# Substitutions in a minibinder against a DUF2007 domain-containing protein

The starting design is a 93-residue minibinder that rests its first and fourth helices against a DUF2007 domain-containing protein from Bacteroidota. All structures and binding changes described here are computational predictions rather than experimental observations.

Target sequence: MSNWNSVFKTSIQHQAEIVKDVLLDNNIEAVLLNQKDSSYHFGSMEVKVEQSNVIKALKIIGDLDFS

Starting design: MTPESKIATAISLLAILIRKMQEQGVSEEEARRKLLDIVRRAVAGEGSPEALGAEVPPPARPYVEVLVRFINLLVRAGHGDQALRALEDHLLN

Predicted starting complex, target first:
């Protein structure tokens, strides 16, 4: 995974899934990485995109409201 | 962010929601009717994200909660009517 950057981190599975789904629907390739199995990183889910898409992805994610 | 960009994101959420509801055995027609009802109530300020989310199958609930919060942002910014028309058009074709 060269040049892939984390744009979203959460401990909540459905939040990561929603972010990935919205990015893909906007033609931004996104991967979801689950780090829950690490003793250091319990509850850490990451969504990563290619560097060229970071700004667009962050703009889209910035409008999502999970609270 | 422009109202058009926010509305495009809300349309993305609707498309995802239809697929999620279909995965739970809800027909496309039934999903569209339900989401149309939810959208109309959200624009009218009727129901919380949590209350409206509880009306769909569990895997779709978080997506409805986000959609409703997005609609609330558009309404508070004075774009409720524009949002309603666009989302209805998407759901009704």

On the binder's first helix, K6 forms a salt bridge with target D63, S12 hydrogen-bonds to target D25, L13 meets target V22, and I16 lies against target D21 and V22. On the fourth helix, P62 touches target H14, Y63 target I18 and D21, V66 target F66, R69 target S67, and F70 target D63 and L64. Binder M1 rests on target K59 and D63.

Each round makes one substitution in the baseline, the best design so far.

## Round 1: L73N

Binder L73, on the fourth helix, has no stable contact with the target. In terms of predicted binding, L73N is an improvement over the baseline and is carried forward. The new amide hydrogen-bonds to target D65, which probably outweighs the loss of packing between binder M1 and target D63.

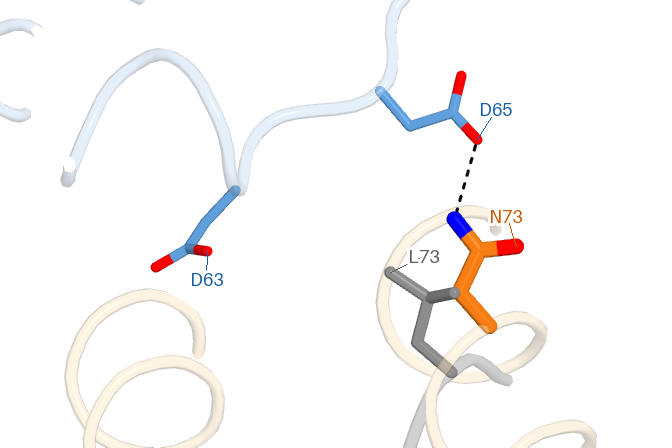
L73N beside target D63 and D65, with the old side chain in gray, the new one in orange and target residues in blue. In every panel, a dashed line is a polar contact in that particular model; the text counts only contacts that most of the models share.

## Round 2: S12L

In the baseline, binder S12 hydrogen-bonds to target D25 and N26 and sits against the former. The S12L variant is predicted to bind far less tightly and is set aside. Its placement on the target is uncertain, but leucine is larger and lacks a hydroxyl, so it plausibly suits this polar site poorly.

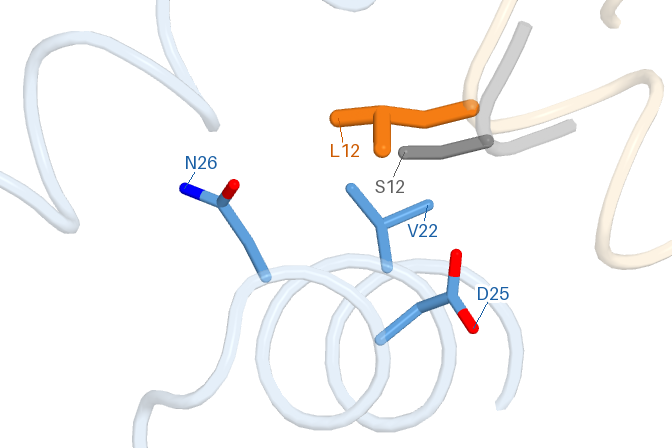
S12L with target V22, D25 and N26.

## Round 3: Y63M

Binder Y63 lies against target I18 and D21 and hydrogen-bonds to the latter. Versus the baseline, Y63M is predicted to bind worse and is not kept. No reliable bound arrangement emerges. One possible cost is the removal of a polar group beside the target's aspartate.

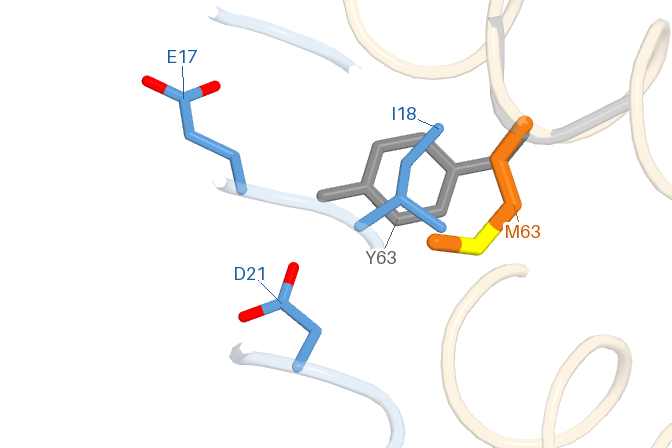
Y63M with target E17, I18 and D21.

## Round 4: S12Y

An aromatic side chain replaces the serine that links the first helix to target D25 and N26. In terms of computed binding, S12Y is a large step backward, and serine stays. The variant cannot be positioned with confidence. Tyrosine retains a hydroxyl, but probably holds it too far from the backbone to serve the same partners.

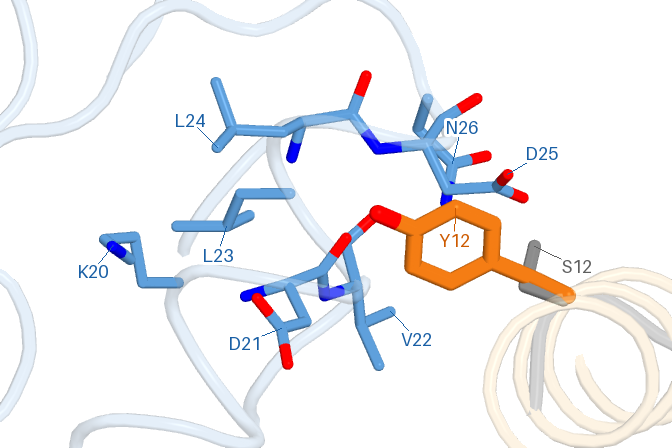
S12Y laid onto the earlier design's pose, with target residues K20 through N26.

## Round 5: R69Y

Binder R69, on the fourth helix, lies along target loop residues D65 and S67. The R69Y variant is expected to bind far less tightly than the baseline and is dropped. Its contacts are unresolved, although a flexible cation would seem a better neighbor for this acidic loop than a rigid, neutral ring.

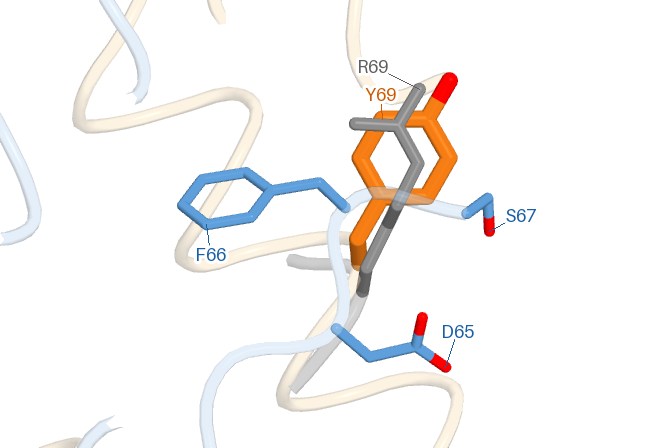
R69Y with target D65, F66 and S67.

## Round 6: M1S

Binder M1, in the N-terminal loop, now only grazes target K59 and D63. Versus the baseline, M1S is predicted to bind far better, and it joins L73N. Binder S1 hydrogen-bonds to target D63, while binder S5 loses its bond to that residue. A short polar side chain probably suits the carboxylate better, though this exchange of bonds hardly explains the size of the gain.

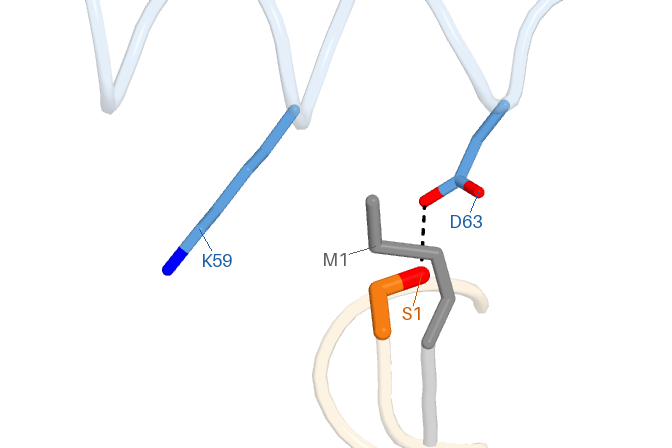
M1S with target K59 and D63.

## Round 7: R19I

Binder R19, on the first helix, forms a salt bridge with target D25 in the baseline. In terms of predicted binding, R19I is a step backward, so arginine remains. Isoleucine makes no lasting contact with the target, which points to the missing charge pair as the likely cause.

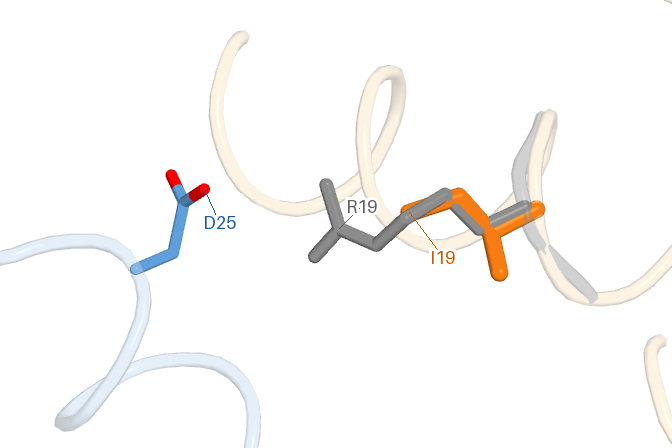
R19I with target D25.

## Round 8: R69Y

Tyrosine again replaces the arginine beside target D65 and S67, now in the M1S+L73N background. The modelled complex is far less tightly bound than the baseline, which stands. Binder Y69 only brushes target D65. Binder S5 regains its bond to target D63 and binder T9 meets target L64, but the salt bridge from binder R19 and the hydrogen bond from binder N73 disappear. The cost therefore appears to spread across both helices.

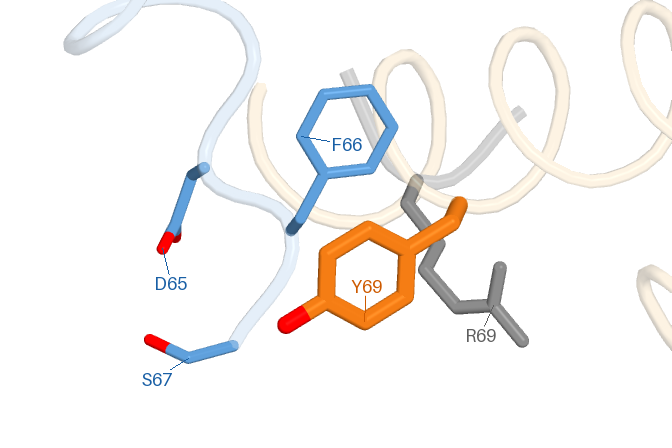
R69Y beside target D65, F66 and S67.

## Round 9: K20N

Binder K20, on the first helix, makes only marginal contact with target D21. Versus the baseline, K20N is computed to bind far worse and is discarded. The asparagine has no steady partner on the target. Contacts alone do not explain so large an effect; lysine may supply longer-range attraction to this acidic surface.

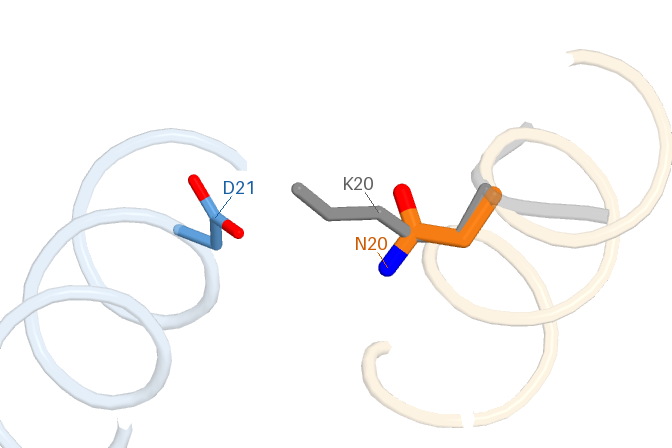
K20N with target D21.

## Round 10: S12Y

The serine bonded to target D25 and N26 is again exchanged for tyrosine, this time with M1S present. For predicted binding, S12Y is a large step backward and is not adopted. The bound geometry is again uncertain, and excess bulk remains a plausible explanation.

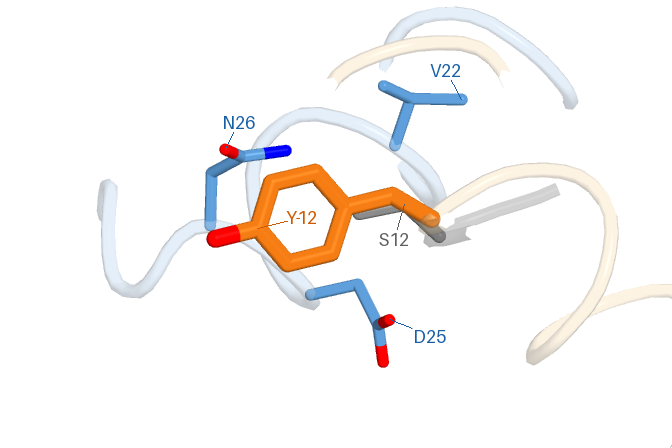
S12Y with target V22, D25 and N26.

## Round 11: Y63N

Asparagine replaces the binder tyrosine that covers target I18 and hydrogen-bonds to target D21. The Y63N variant is predicted to bind more tightly, making M1S+Y63N+L73N the baseline. Binder N63 still touches target I18 but no longer reaches target D21. Elsewhere, binder L13 gains contact with target L64, and binder V66 with target I18. A smaller residue that remains polar may let both helices settle more closely.

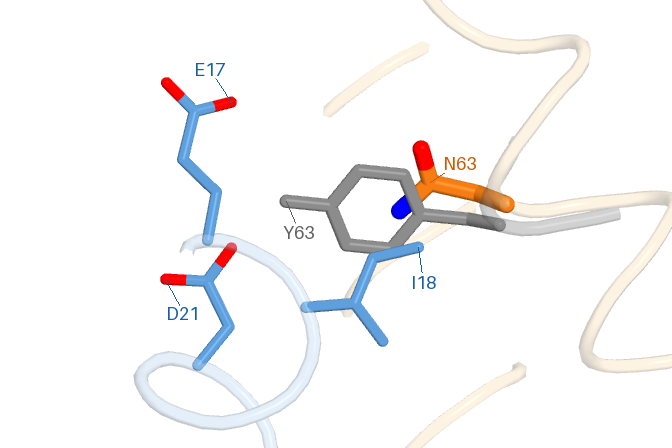
Y63N with target E17, I18 and D21.

## Round 12: F70I

Binder F70, on the fourth helix, rests against target D63 and L64. Versus the baseline, F70I is expected to bind about equally well, and phenylalanine is retained. Isoleucine keeps both partners. Binder S5 and T9 gain hydrogen bonds to target D63 while the packing acquired in the previous round is lost, and these changes may cancel.

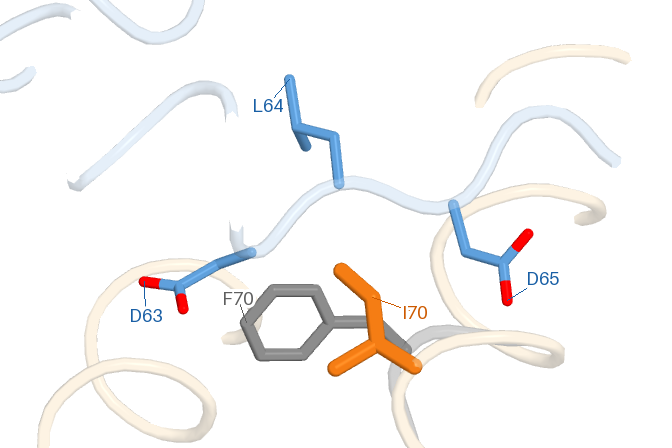
F70I with target D63, L64 and D65.

## Round 13: K6M

Binder K6 now lies against target D63 without its initial salt bridge. In terms of predicted binding, K6M is neither a gain nor a loss, leaving the baseline unchanged. Methionine touches the same aspartate, suggesting that the charge contributes little here.

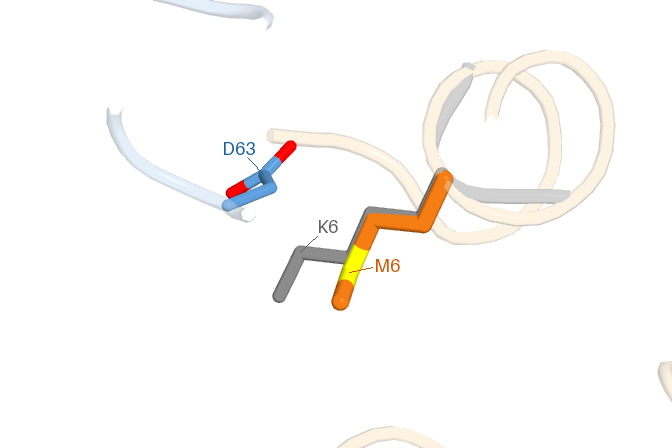
K6M with target D63.

## Round 14: N63I

Isoleucine replaces binder N63, which contacts target I18. The N63I variant is computed to bind far less tightly than the baseline, so asparagine stays. The local contact survives, but binder L13 parts from target V22 and binder V66 from target I18. A branched, nonpolar residue may disturb how the helices sit, consistent with methionine also faring worse than tyrosine here.

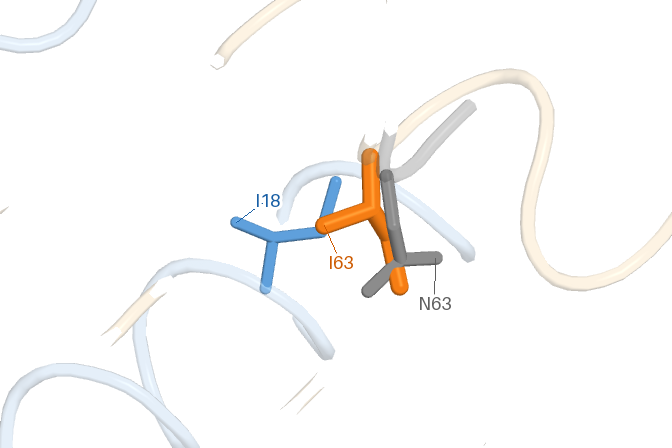
N63I with target I18.

## Round 15: K6R

Arginine replaces the first-helix lysine adjoining target D63, preserving its charge. Versus the baseline, K6R is predicted to bind about equally well and is not carried forward. It touches the same residue without forming a salt bridge, so a long, flexible side chain appears sufficient.

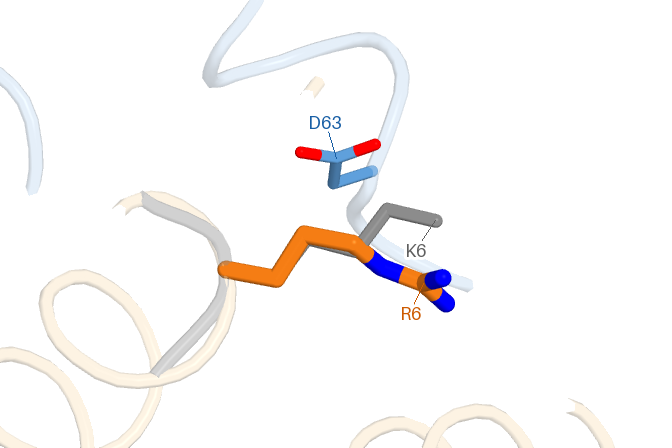
K6R with target D63.

## Round 16: S12T

This substitution adds a methyl group to the binder serine that bonds with target D25 and N26. In terms of modelled binding, S12T is a step backward and is set aside. Threonine keeps the bond to target D25 but loses that to target N26, and it contacts target V22 while binder L13 ceases to. Even modest added bulk seems to disturb the fit.

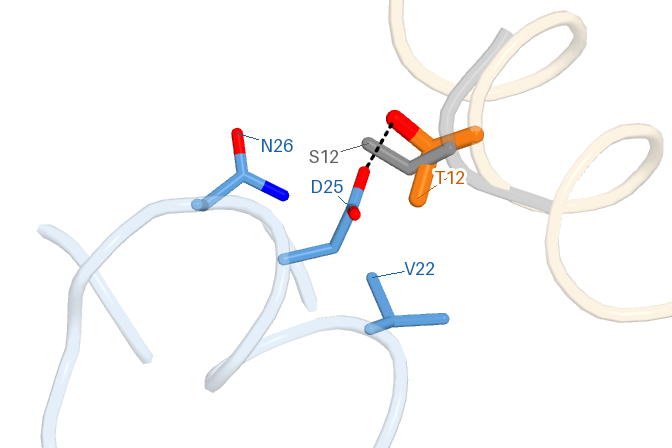
S12T with target V22, D25 and N26.

## Round 17: S1R

Binder S1 hydrogen-bonds to target D63 from the end of the chain. The S1R variant is predicted to bind less tightly than the baseline, and serine is kept. Arginine does form a salt bridge with that aspartate, but restraining a long side chain, perhaps near positively charged target K59, may cost more than the bridge returns.

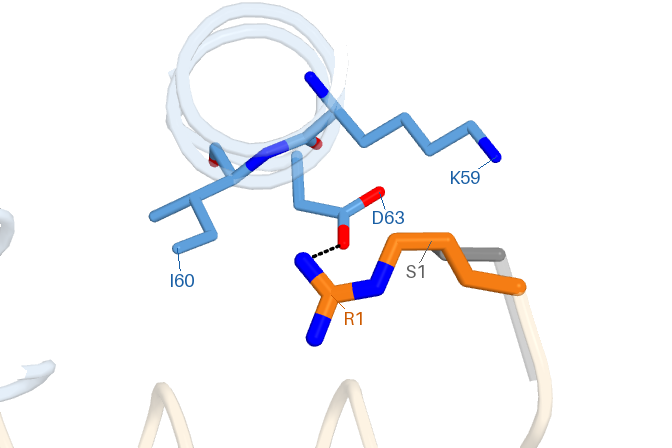
S1R with target K59, I60 and D63.

## Round 18: S12H

Histidine takes the place of binder S12, the hydrogen-bonding partner of target D25 and N26. Versus the baseline, S12H is expected to bind worse and is not retained. The ring bonds to and lies against both residues, so the contacts do not explain the decline. Its polarity may partly offset a penalty for size.

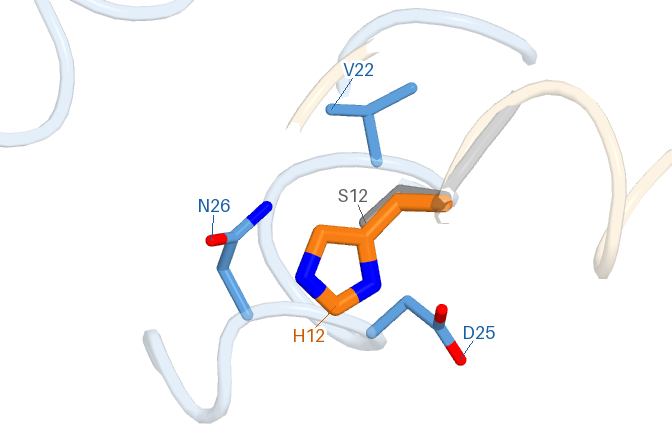
S12H with target V22, D25 and N26.

## Round 19: R19A

Alanine replaces the binder arginine paired with target D25. In terms of predicted binding, R19A is a large step backward, and the baseline holds. No dependable pose is obtained, but together with R19I the result suggests that this position relies on a positive charge able to reach the aspartate.

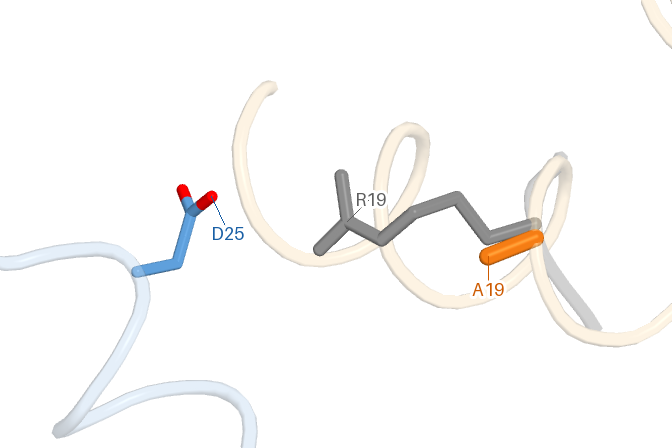
R19A laid onto the earlier design's pose, with target D25.

## M1S+Y63N+L73N and the target's preferences

The best design in the series carries M1S+Y63N+L73N. It is predicted to bind far better than the start, and its interface is modelled with confidence.

Final design: STPESKIATAISLLAILIRKMQEQGVSEEEARRKLLDIVRRAVAGEGSPEALGAEVPPPARPNVEVLVRFINNLVRAGHGDQALRALEDHLLN

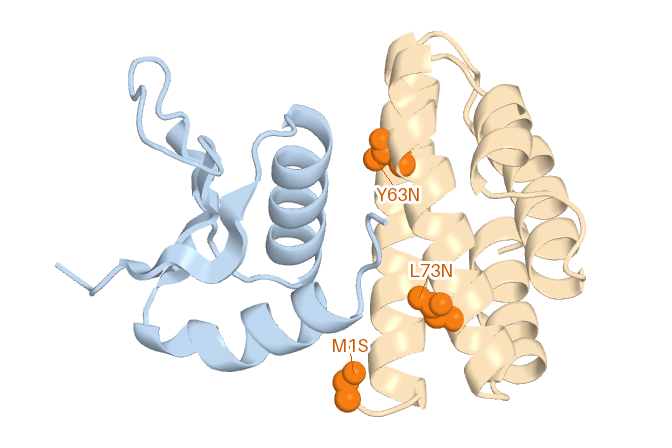
The final complex, with the target in pale blue, the binder in pale orange and side chains that differ from the start as orange spheres.

The predictions favor compact polar side chains at several binder positions: serine at 1 for target D63, serine at 12 for target D25 and N26, asparagine at 73 for target D65, and asparagine at 63 beside target I18. They also favor positive charge facing the target's aspartates, supplied by binder R19, K20 and R69. Binder L13, I16, P62 and V66 provide packing across target H14, I18, V22, L64 and F66, although no substitution tests them. Binder position 6 accepts lysine, methionine or arginine, and position 70 accepts phenylalanine or isoleucine.

The predictions disfavor enlarging binder S12, placing a nonpolar residue at position 63 or a long one at position 1, and removing the charge at 19, 20 or 69. They also suggest judging each side chain by how both helices sit, since a variant can keep its local contacts and still lose predicted affinity.